User: How can a nanobody grip a site where an exposed tryptophan, nonpolar patches and open backbone lie beside acidic loops? The target is a TlpA family protein disulfide reductase from Gammaproteobacteria.

Target sequence: MNRLLRPVVPMLLFACCVAQPVVAEPADFTLQDLSGKPVSLSDFRGRWVVVNFWASWCSPCVREIPELVTFQSNHPDVRVIGINFEEGSARDAAEFLRPFAVNFPNLKIGSMPLAPFEPLEGLPTTAIVDPDGEMVERYLGPMNAANLAATLARHADRSGGPE

Starting nanobody: QVQLVESGGGLVQAGGSLRLSCAASGFTDSIVDMHWYRQAPGKEREWVAAISFSNGNTHYADSVKGRFTISRDNAKNTVYLQMNSLKPEDTAVYYCNVFAELEEFILFIYWGQGTQVTVSS

This is the structural model for those sequences.
Amino acid sequence: MNRLLRPVVPMLLFACCVAQPVVAEPADFTLQDLSGKPVSLSDFRGRWVVVNFWASWCSPCVREIPELVTFQSNHPDVRVIGINFEEGSARDAAEFLRPFAVNFPNLKIGSMPLAPFEPLEGLPTTAIVDPDGEMVERYLGPMNAANLAATLARHADRSGGPE
Amino acid sequence: QVQLVESGGGLVQAGGSLRLSCAASGFTDSIVDMHWYRQAPGKEREWVAAISFSNGNTHYADSVKGRFTISRDNAKNTVYLQMNSLKPEDTAVYYCNVFAELEEFILFIYWGQGTQVTVSS
Repeated sequence: MNRLLRPVVPMLLFACCVAQPVVAEPADFTLQDLSGKPVSLSDFRGRWVVVNFWASWCSPCVREIPELVTFQSNHPDVRVIGINFEEGSARDAAEFLRPFAVNFPNLKIGSMPLAPFEPLEGLPTTAIVDPDGEMVERYLGPMNAANLAATLARHADRSGGPE
Repeated sequence: QVQLVESGGGLVQAGGSLRLSCAASGFTDSIVDMHWYRQAPGKEREWVAAISFSNGNTHYADSVKGRFTISRDNAKNTVYLQMNSLKPEDTAVYYCNVFAELEEFILFIYWGQGTQVTVSS
């Protein structure tokens, strides 16, 4: 039972092929922000990135927005990125966000599934991307600023972390 | 058990019509939104239409406006896509999905297996 991406060495007389583990490709995407400007995840290499998937009709997503604002204010060396995971205009999303005074970029979801983040199991979803572009966690459900900070600290301790 | 089943696909000549159905079972009253997507061979998946279960508002991709109509059956968790004036570029596998609040604070996303639509010239 061989997979196309991972060769399996058959159990035969002499062949022990040591297949190197496939190193995960760094995550990347390019999406437009709410003014139509392209933004790429790779623009933020060297920083921890918090990618948050949300929709205006998702009540728990909306309750989470002020916690993300607080987190970004307290962690200027981390980049929070919102992904507006709904169809509709960038103008409508920008209008929706105005009373929240968000301090982080928001991008419109495109037509392509956003690997490795999609498929999503639900909303809100928060993914943690390390400074090398590897997704190290995907969390389903709302987070508060304290829990998000603790999550980042845990991953930073394992990988030598941001300062 | 939750389940999402598309039906109504088939072969049709250009200018013809088809009606797709997406039947959602096991969701009770938890559905927030239902959407249609499509994916043509060798192409990216694209969004087609959406309907809100809270207010009934509908939205459409520009490529299908005026030709496609999304609706729901109030007595069932079933959504329809009426596709008129079909073009060869509408050829795709059509998927529905739902956003459902099955647990407090989380909208879960479920996808159907898809139904094939083929429009011959």

Expert: It must cover the nonpolar surface while accommodating nearby charges. Here CDR3 does most of the covering, with nanobody Leu107 and Ile109 forming backbone hydrogen bonds to target Leu123 and Glu121. All structures and binding effects are computed estimates that await experimental confirmation.

User: Nanobody Asp33 touches target Trp57, Phe108 touches target Leu140, and Ile109 lies along target Leu120 to Gly122. What do D33W, F108H and I109H do?

Expert: Together they are predicted to impair binding severely. No reliable pose emerges, so contacts cannot explain why.

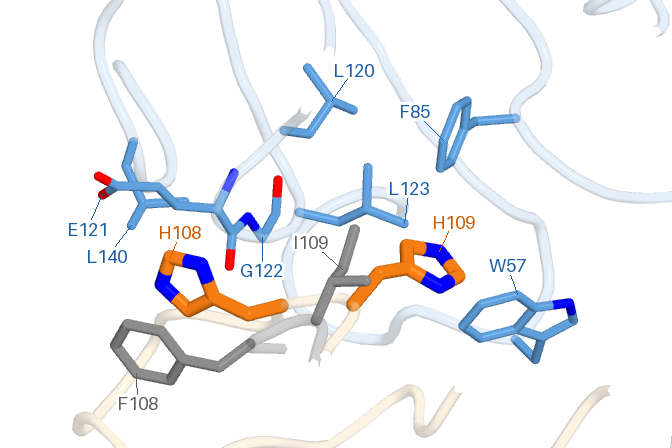
I109H and F108H are overlaid on the earlier pose near target Glu121 and Leu140, with old side chains gray, new ones orange and target residues blue. Here and below, any dashes link polar atoms that lie close in one sampled model; only those that persist from model to model count as bonds in the text.

User: What about F99Y, I106L and L107R? On the target, Phe99 contacts Trp57, Phe85 and Leu123; Ile106 contacts Leu140 and Gly141; and Leu107 contacts Trp57, Cys58 and Pro60.

Expert: The calculation strongly disfavors this variant and cannot place it reliably. Arginine in a nonpolar patch is a plausible cause, though it is not isolated.

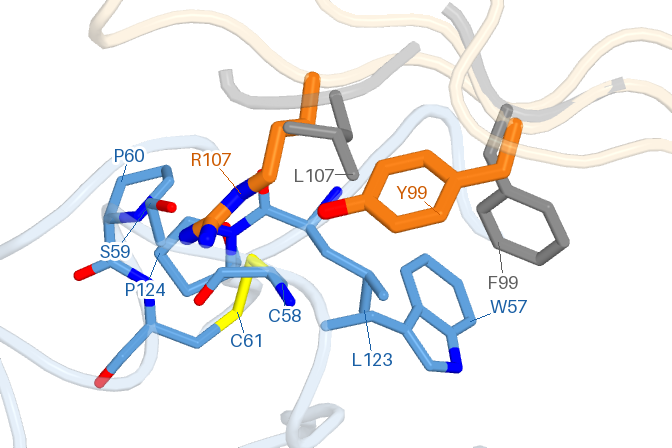
L107R and F99Y are overlaid on the earlier pose near target Trp57, Pro60 and Leu123.

User: And D33N alone, where aspartate rests against target Trp57?

Expert: This is expected to help, and the variant becomes the current lead. Asparagine keeps the same contact, so the gain may come from removing negative charge near target Glu87.

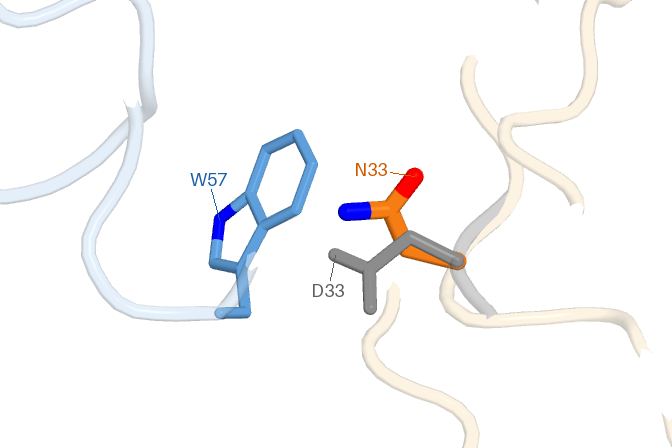
D33N is shown beside target Trp57.

User: What does L107D do to the leucine covering target Trp57, Cys58 and Pro60?

Expert: It is predicted to be highly deleterious. Aspartate keeps the backbone bond and the Trp57 contact but loses the other two, and nanobody Phe99 leaves target Phe85. Burying a carboxylate here probably costs too much hydration.

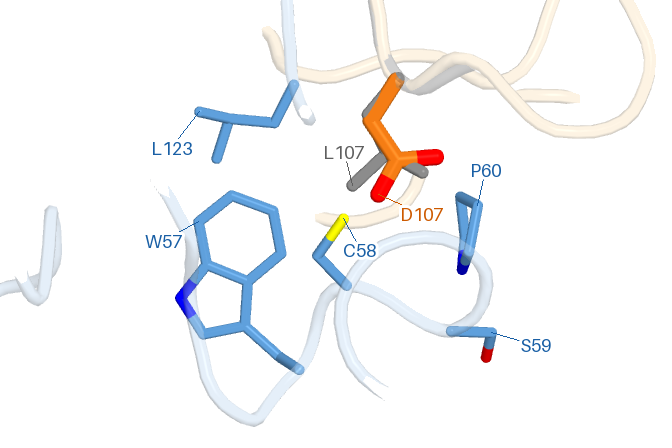
L107D is shown with target Trp57, Cys58, Pro60 and Leu123.

User: Consider H35K, S52R and F108Y. His35 hydrogen-bonds to target Glu87, Ser52 has no stable partner, and Phe108 meets target Leu140.

Expert: These are predicted to improve binding, and all three join the current lead. Lys35 forms a salt bridge with target Glu87, while Arg52 pairs with target Glu86 and leans on Trp57. Tyr108 retains the old contact. Matching the acidic loop likely helps, although individual credit is uncertain.

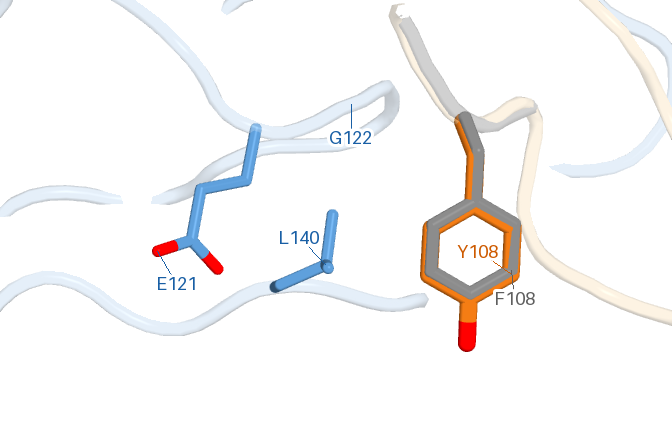
F108Y is shown near target Glu121, Gly122 and Leu140.

User: How do N33D, R52K and I106P fare? Asn33 and Arg52 share target Trp57, Arg52 also reaches target Glu86, and Ile106 covers target Leu140 and Gly141.

Expert: They are expected to hurt considerably. Asp33 sits near the like charge of target Glu87, Lys52 lacks the salt bridge, and Pro106 loses target Gly141. Poorer electrostatics and a constrained CDR3 could both contribute.

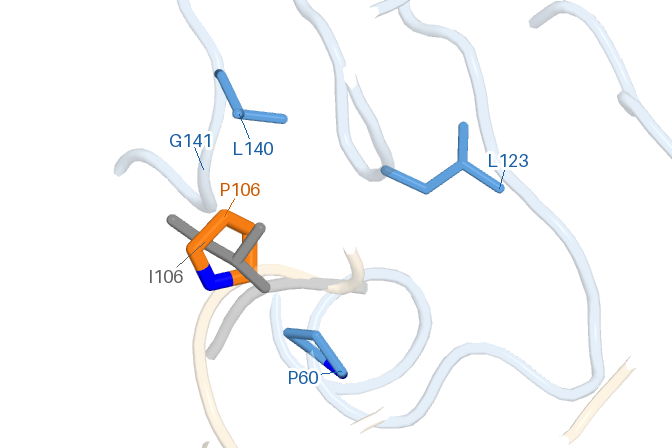
I106P is shown beside target Leu140 and Gly141.

User: Take K35Y, H59K and F99L. Lys35 pairs with target Glu87, His59 touches target Glu87 and Gly88, and Phe99 sits among target Trp57, Phe85 and Leu123.

Expert: This set is heavily disfavored by the calculation. Tyr35 only grazes the target, Lys59 keeps just Glu87, and Leu99 keeps just Trp57. The missing salt bridge and reduced aromatic packing are likely causes.

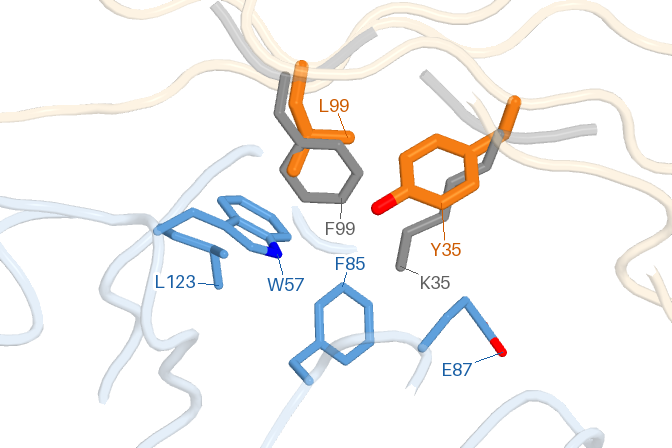
F99L and K35Y are shown with target Trp57, Phe85 and Glu87.

User: What of E101Q, F105D and L107N? Glu101 brushes target Pro60, Phe105 rests on target Pro142, and Leu107 covers target Trp57, Cys58 and Pro60.

Expert: The combination is predicted to be neutral, so the current lead stays. Gln101 hydrogen-bonds to target Ser59 and Asp105 adds a salt bridge to target Arg63, but Asn107 loses Trp57 and Pro60. Polar gains may offset lost packing.

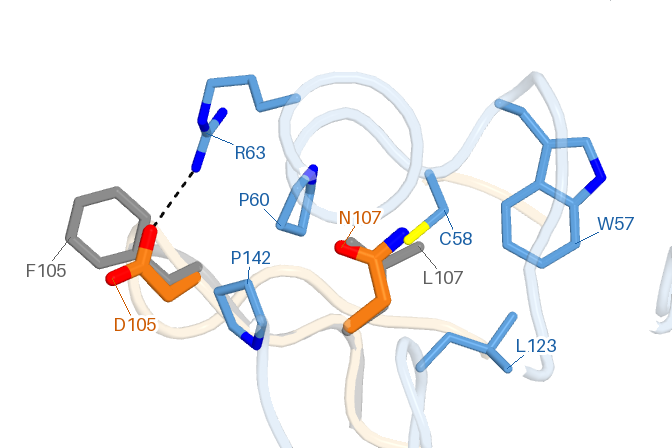
L107N and F105D are shown with target Cys58, Arg63 and Pro142.

User: And R52V, H59K and L107D? Arg52 engages target Trp57 and Glu86, His59 meets target Glu87 and Gly88, and Leu107 fills the patch around target Cys58.

Expert: Binding is predicted to be sharply impaired. Val52 has no lasting contact, Lys59 scarcely reaches Glu87, and Asp107 packs only against target Pro60. That aspartate was already disfavored alone, so it may explain much of the loss.

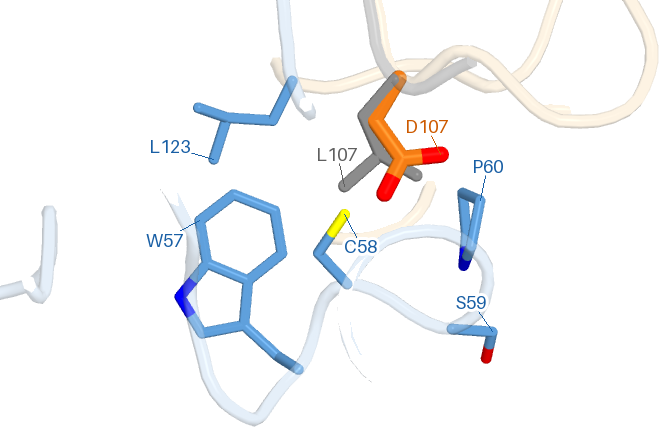
L107D is shown near target Trp57, Cys58 and Pro60.

User: What happens with K35W, H59R and I109L? Lys35 and His59 both contact target Glu87, and Ile109 lines target Leu120 to Gly122.

Expert: They are expected to hurt. Arg59 gains a salt bridge to target Asp92, but Trp35 trades the one with Glu87 for packing against target Glu86. Leu109 keeps only its backbone bond. The losses apparently outweigh the new ion pair.

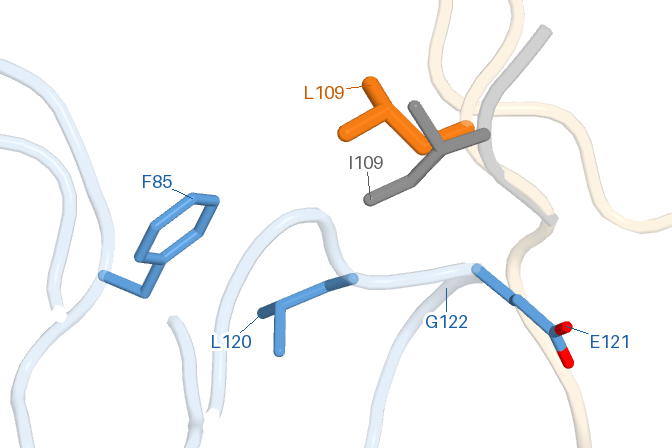
I109L is shown along target Leu120, Glu121 and Gly122.

User: Does L107I matter, given the leucine's contacts with target Trp57, Cys58 and Pro60?

Expert: It is expected to make little difference and is not kept. Ile107 holds Cys58, Pro60 and the backbone bond but loses Trp57, while nanobody Tyr108 leaves target Leu140. A similar nonpolar side chain seems sufficient.

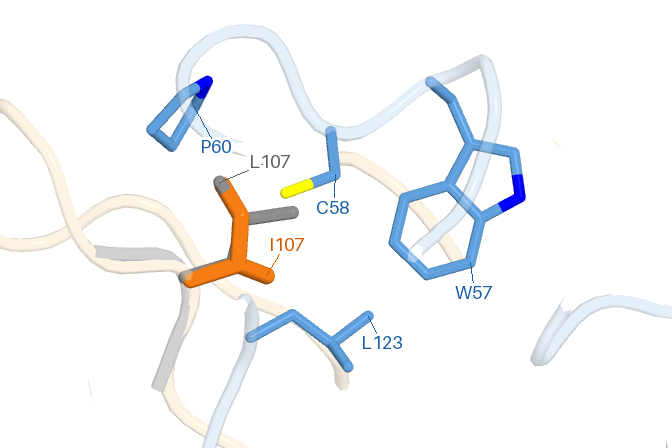
L107I is shown with target Trp57, Cys58 and Pro60.

User: Suppose that same leucine substitution, L107I, comes with V32I and F105D. Val32 touches target Trp57, and Phe105 touches target Pro142.

Expert: The calculation favors this variant, which becomes the current lead. Ile32 stays on Trp57, Ile107 covers target Cys58 and Pro60, and Asp105 keeps Pro142 while pairing with target Arg63. Nanobody Asn33 and Phe99 lose target Trp57 and Leu123, respectively. The salt bridge or the larger Ile32 may supply the gain, but neither is isolated.

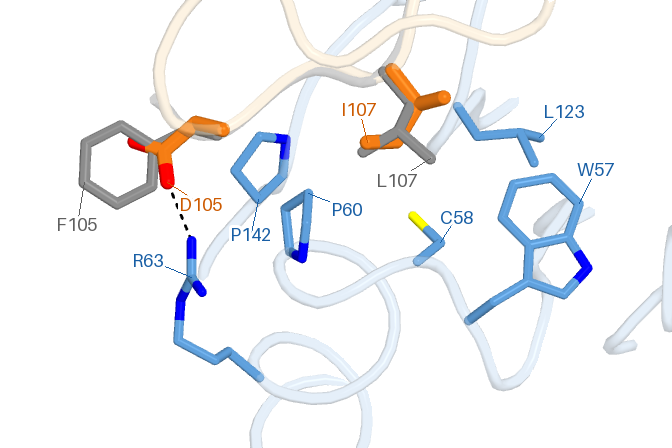
L107I and F105D are shown with target Pro60, Arg63 and Pro142.

User: How about E101L, where glutamate only skims target Pro60?

Expert: It is predicted to be neutral, leaving the current lead unchanged. Leu101 merely brushes target Ser59, suggesting a peripheral position.

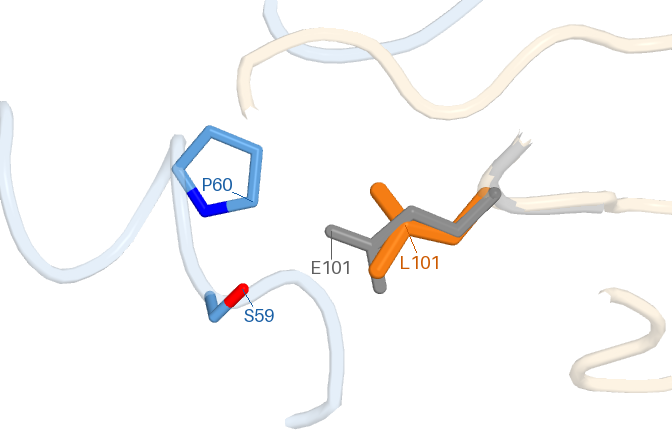
E101L is shown near target Ser59 and Pro60.

User: What follows from K35H, R52I and I107L? Lys35 pairs with target Glu87, Arg52 now contacts only target Trp57, and Ile107 meets target Cys58 and Pro60.

Expert: These are predicted to be deleterious. Leu107 regains Trp57, but Ile52 hardly reaches it, and His35 offers a hydrogen bond in place of the salt bridge. Since leucine and isoleucine were comparable at 107, the other substitutions are likelier causes.

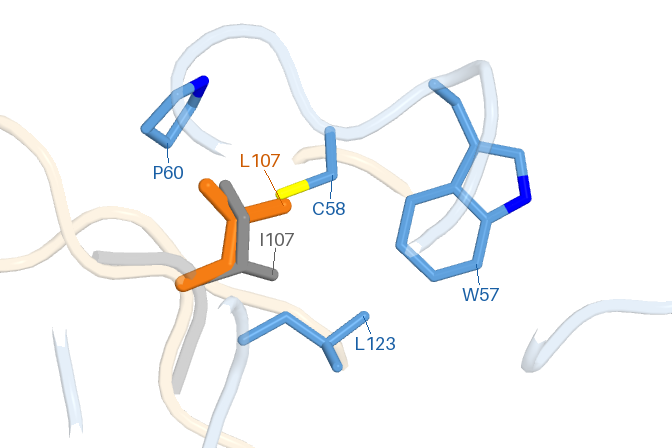
I107L is shown with target Trp57, Cys58 and Pro60.

User: And R52E, F99Y and I109Y? Arg52 and Phe99 contact target Trp57, Phe99 also meets target Phe85, and Ile109 follows target Leu120 to Gly122.

Expert: This variant is expected to hurt greatly. Glu52 disengages, Tyr99 loses Phe85, and Tyr109 hydrogen-bonds to Leu120 but gives up the backbone bond to target Glu121. Nanobody Trp47 also loses its backbone bond to target Ser111. Charge repulsion and added bulk may shift the interface.

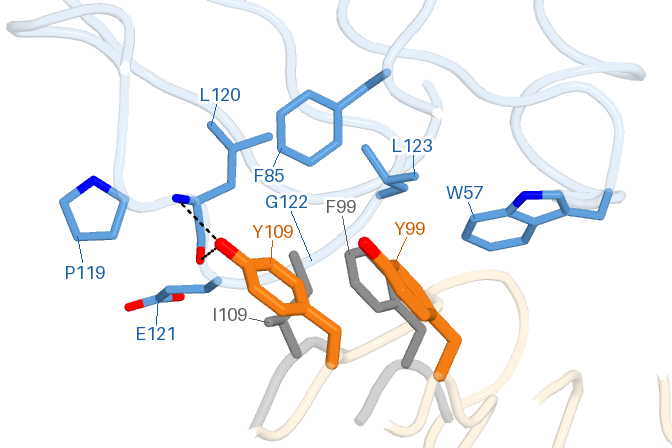
I109Y and F99Y are shown with target Trp57, Phe85, Leu120 and Glu121.

User: Which design comes out best overall?

Expert: The current lead, carrying V32I, D33N, H35K, S52R, F105D, L107I and F108Y, is strongly favored over the start and has a confidently predicted interface.

Final nanobody: QVQLVESGGGLVQAGGSLRLSCAASGFTDSIINMKWYRQAPGKEREWVAAIRFSNGNTHYADSVKGRFTISRDNAKNTVYLQMNSLKPEDTAVYYCNVFAELEEDIIYIYWGQGTQVTVSS

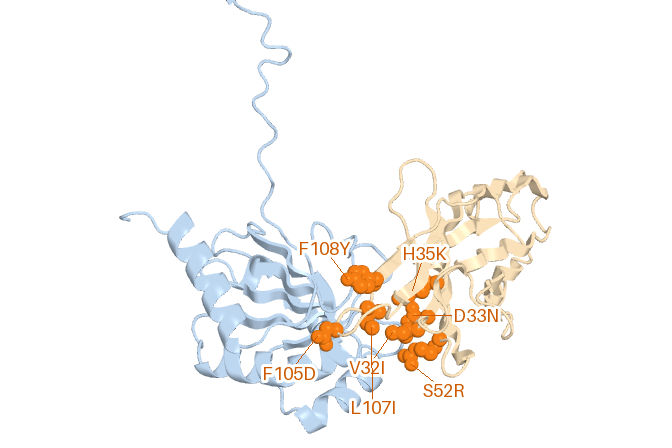
The final complex shows the target in pale blue and the nanobody in pale orange, with changed side chains as orange spheres.

User: What does this target want from a binder?

Expert: The predictions favor a nonpolar CDR3 core: Phe99 against target Trp57 and Phe85, Ile106 on target Leu140, and leucine or isoleucine at 107 plus Ile109, backbone-bonded to target Leu123 and Glu121. Around it, they favor Ile32 on target Trp57, neutral Asn33 and positive Lys35 and Arg52 near target Glu86 and Glu87, and Asp105 facing target Arg63. They most clearly disfavor aspartate at nanobody position 107, and prefer no acid at 33. Combined substitutions also suggest keeping lysine at 35, arginine at 52, phenylalanine at 99 and isoleucine at 106 and 109.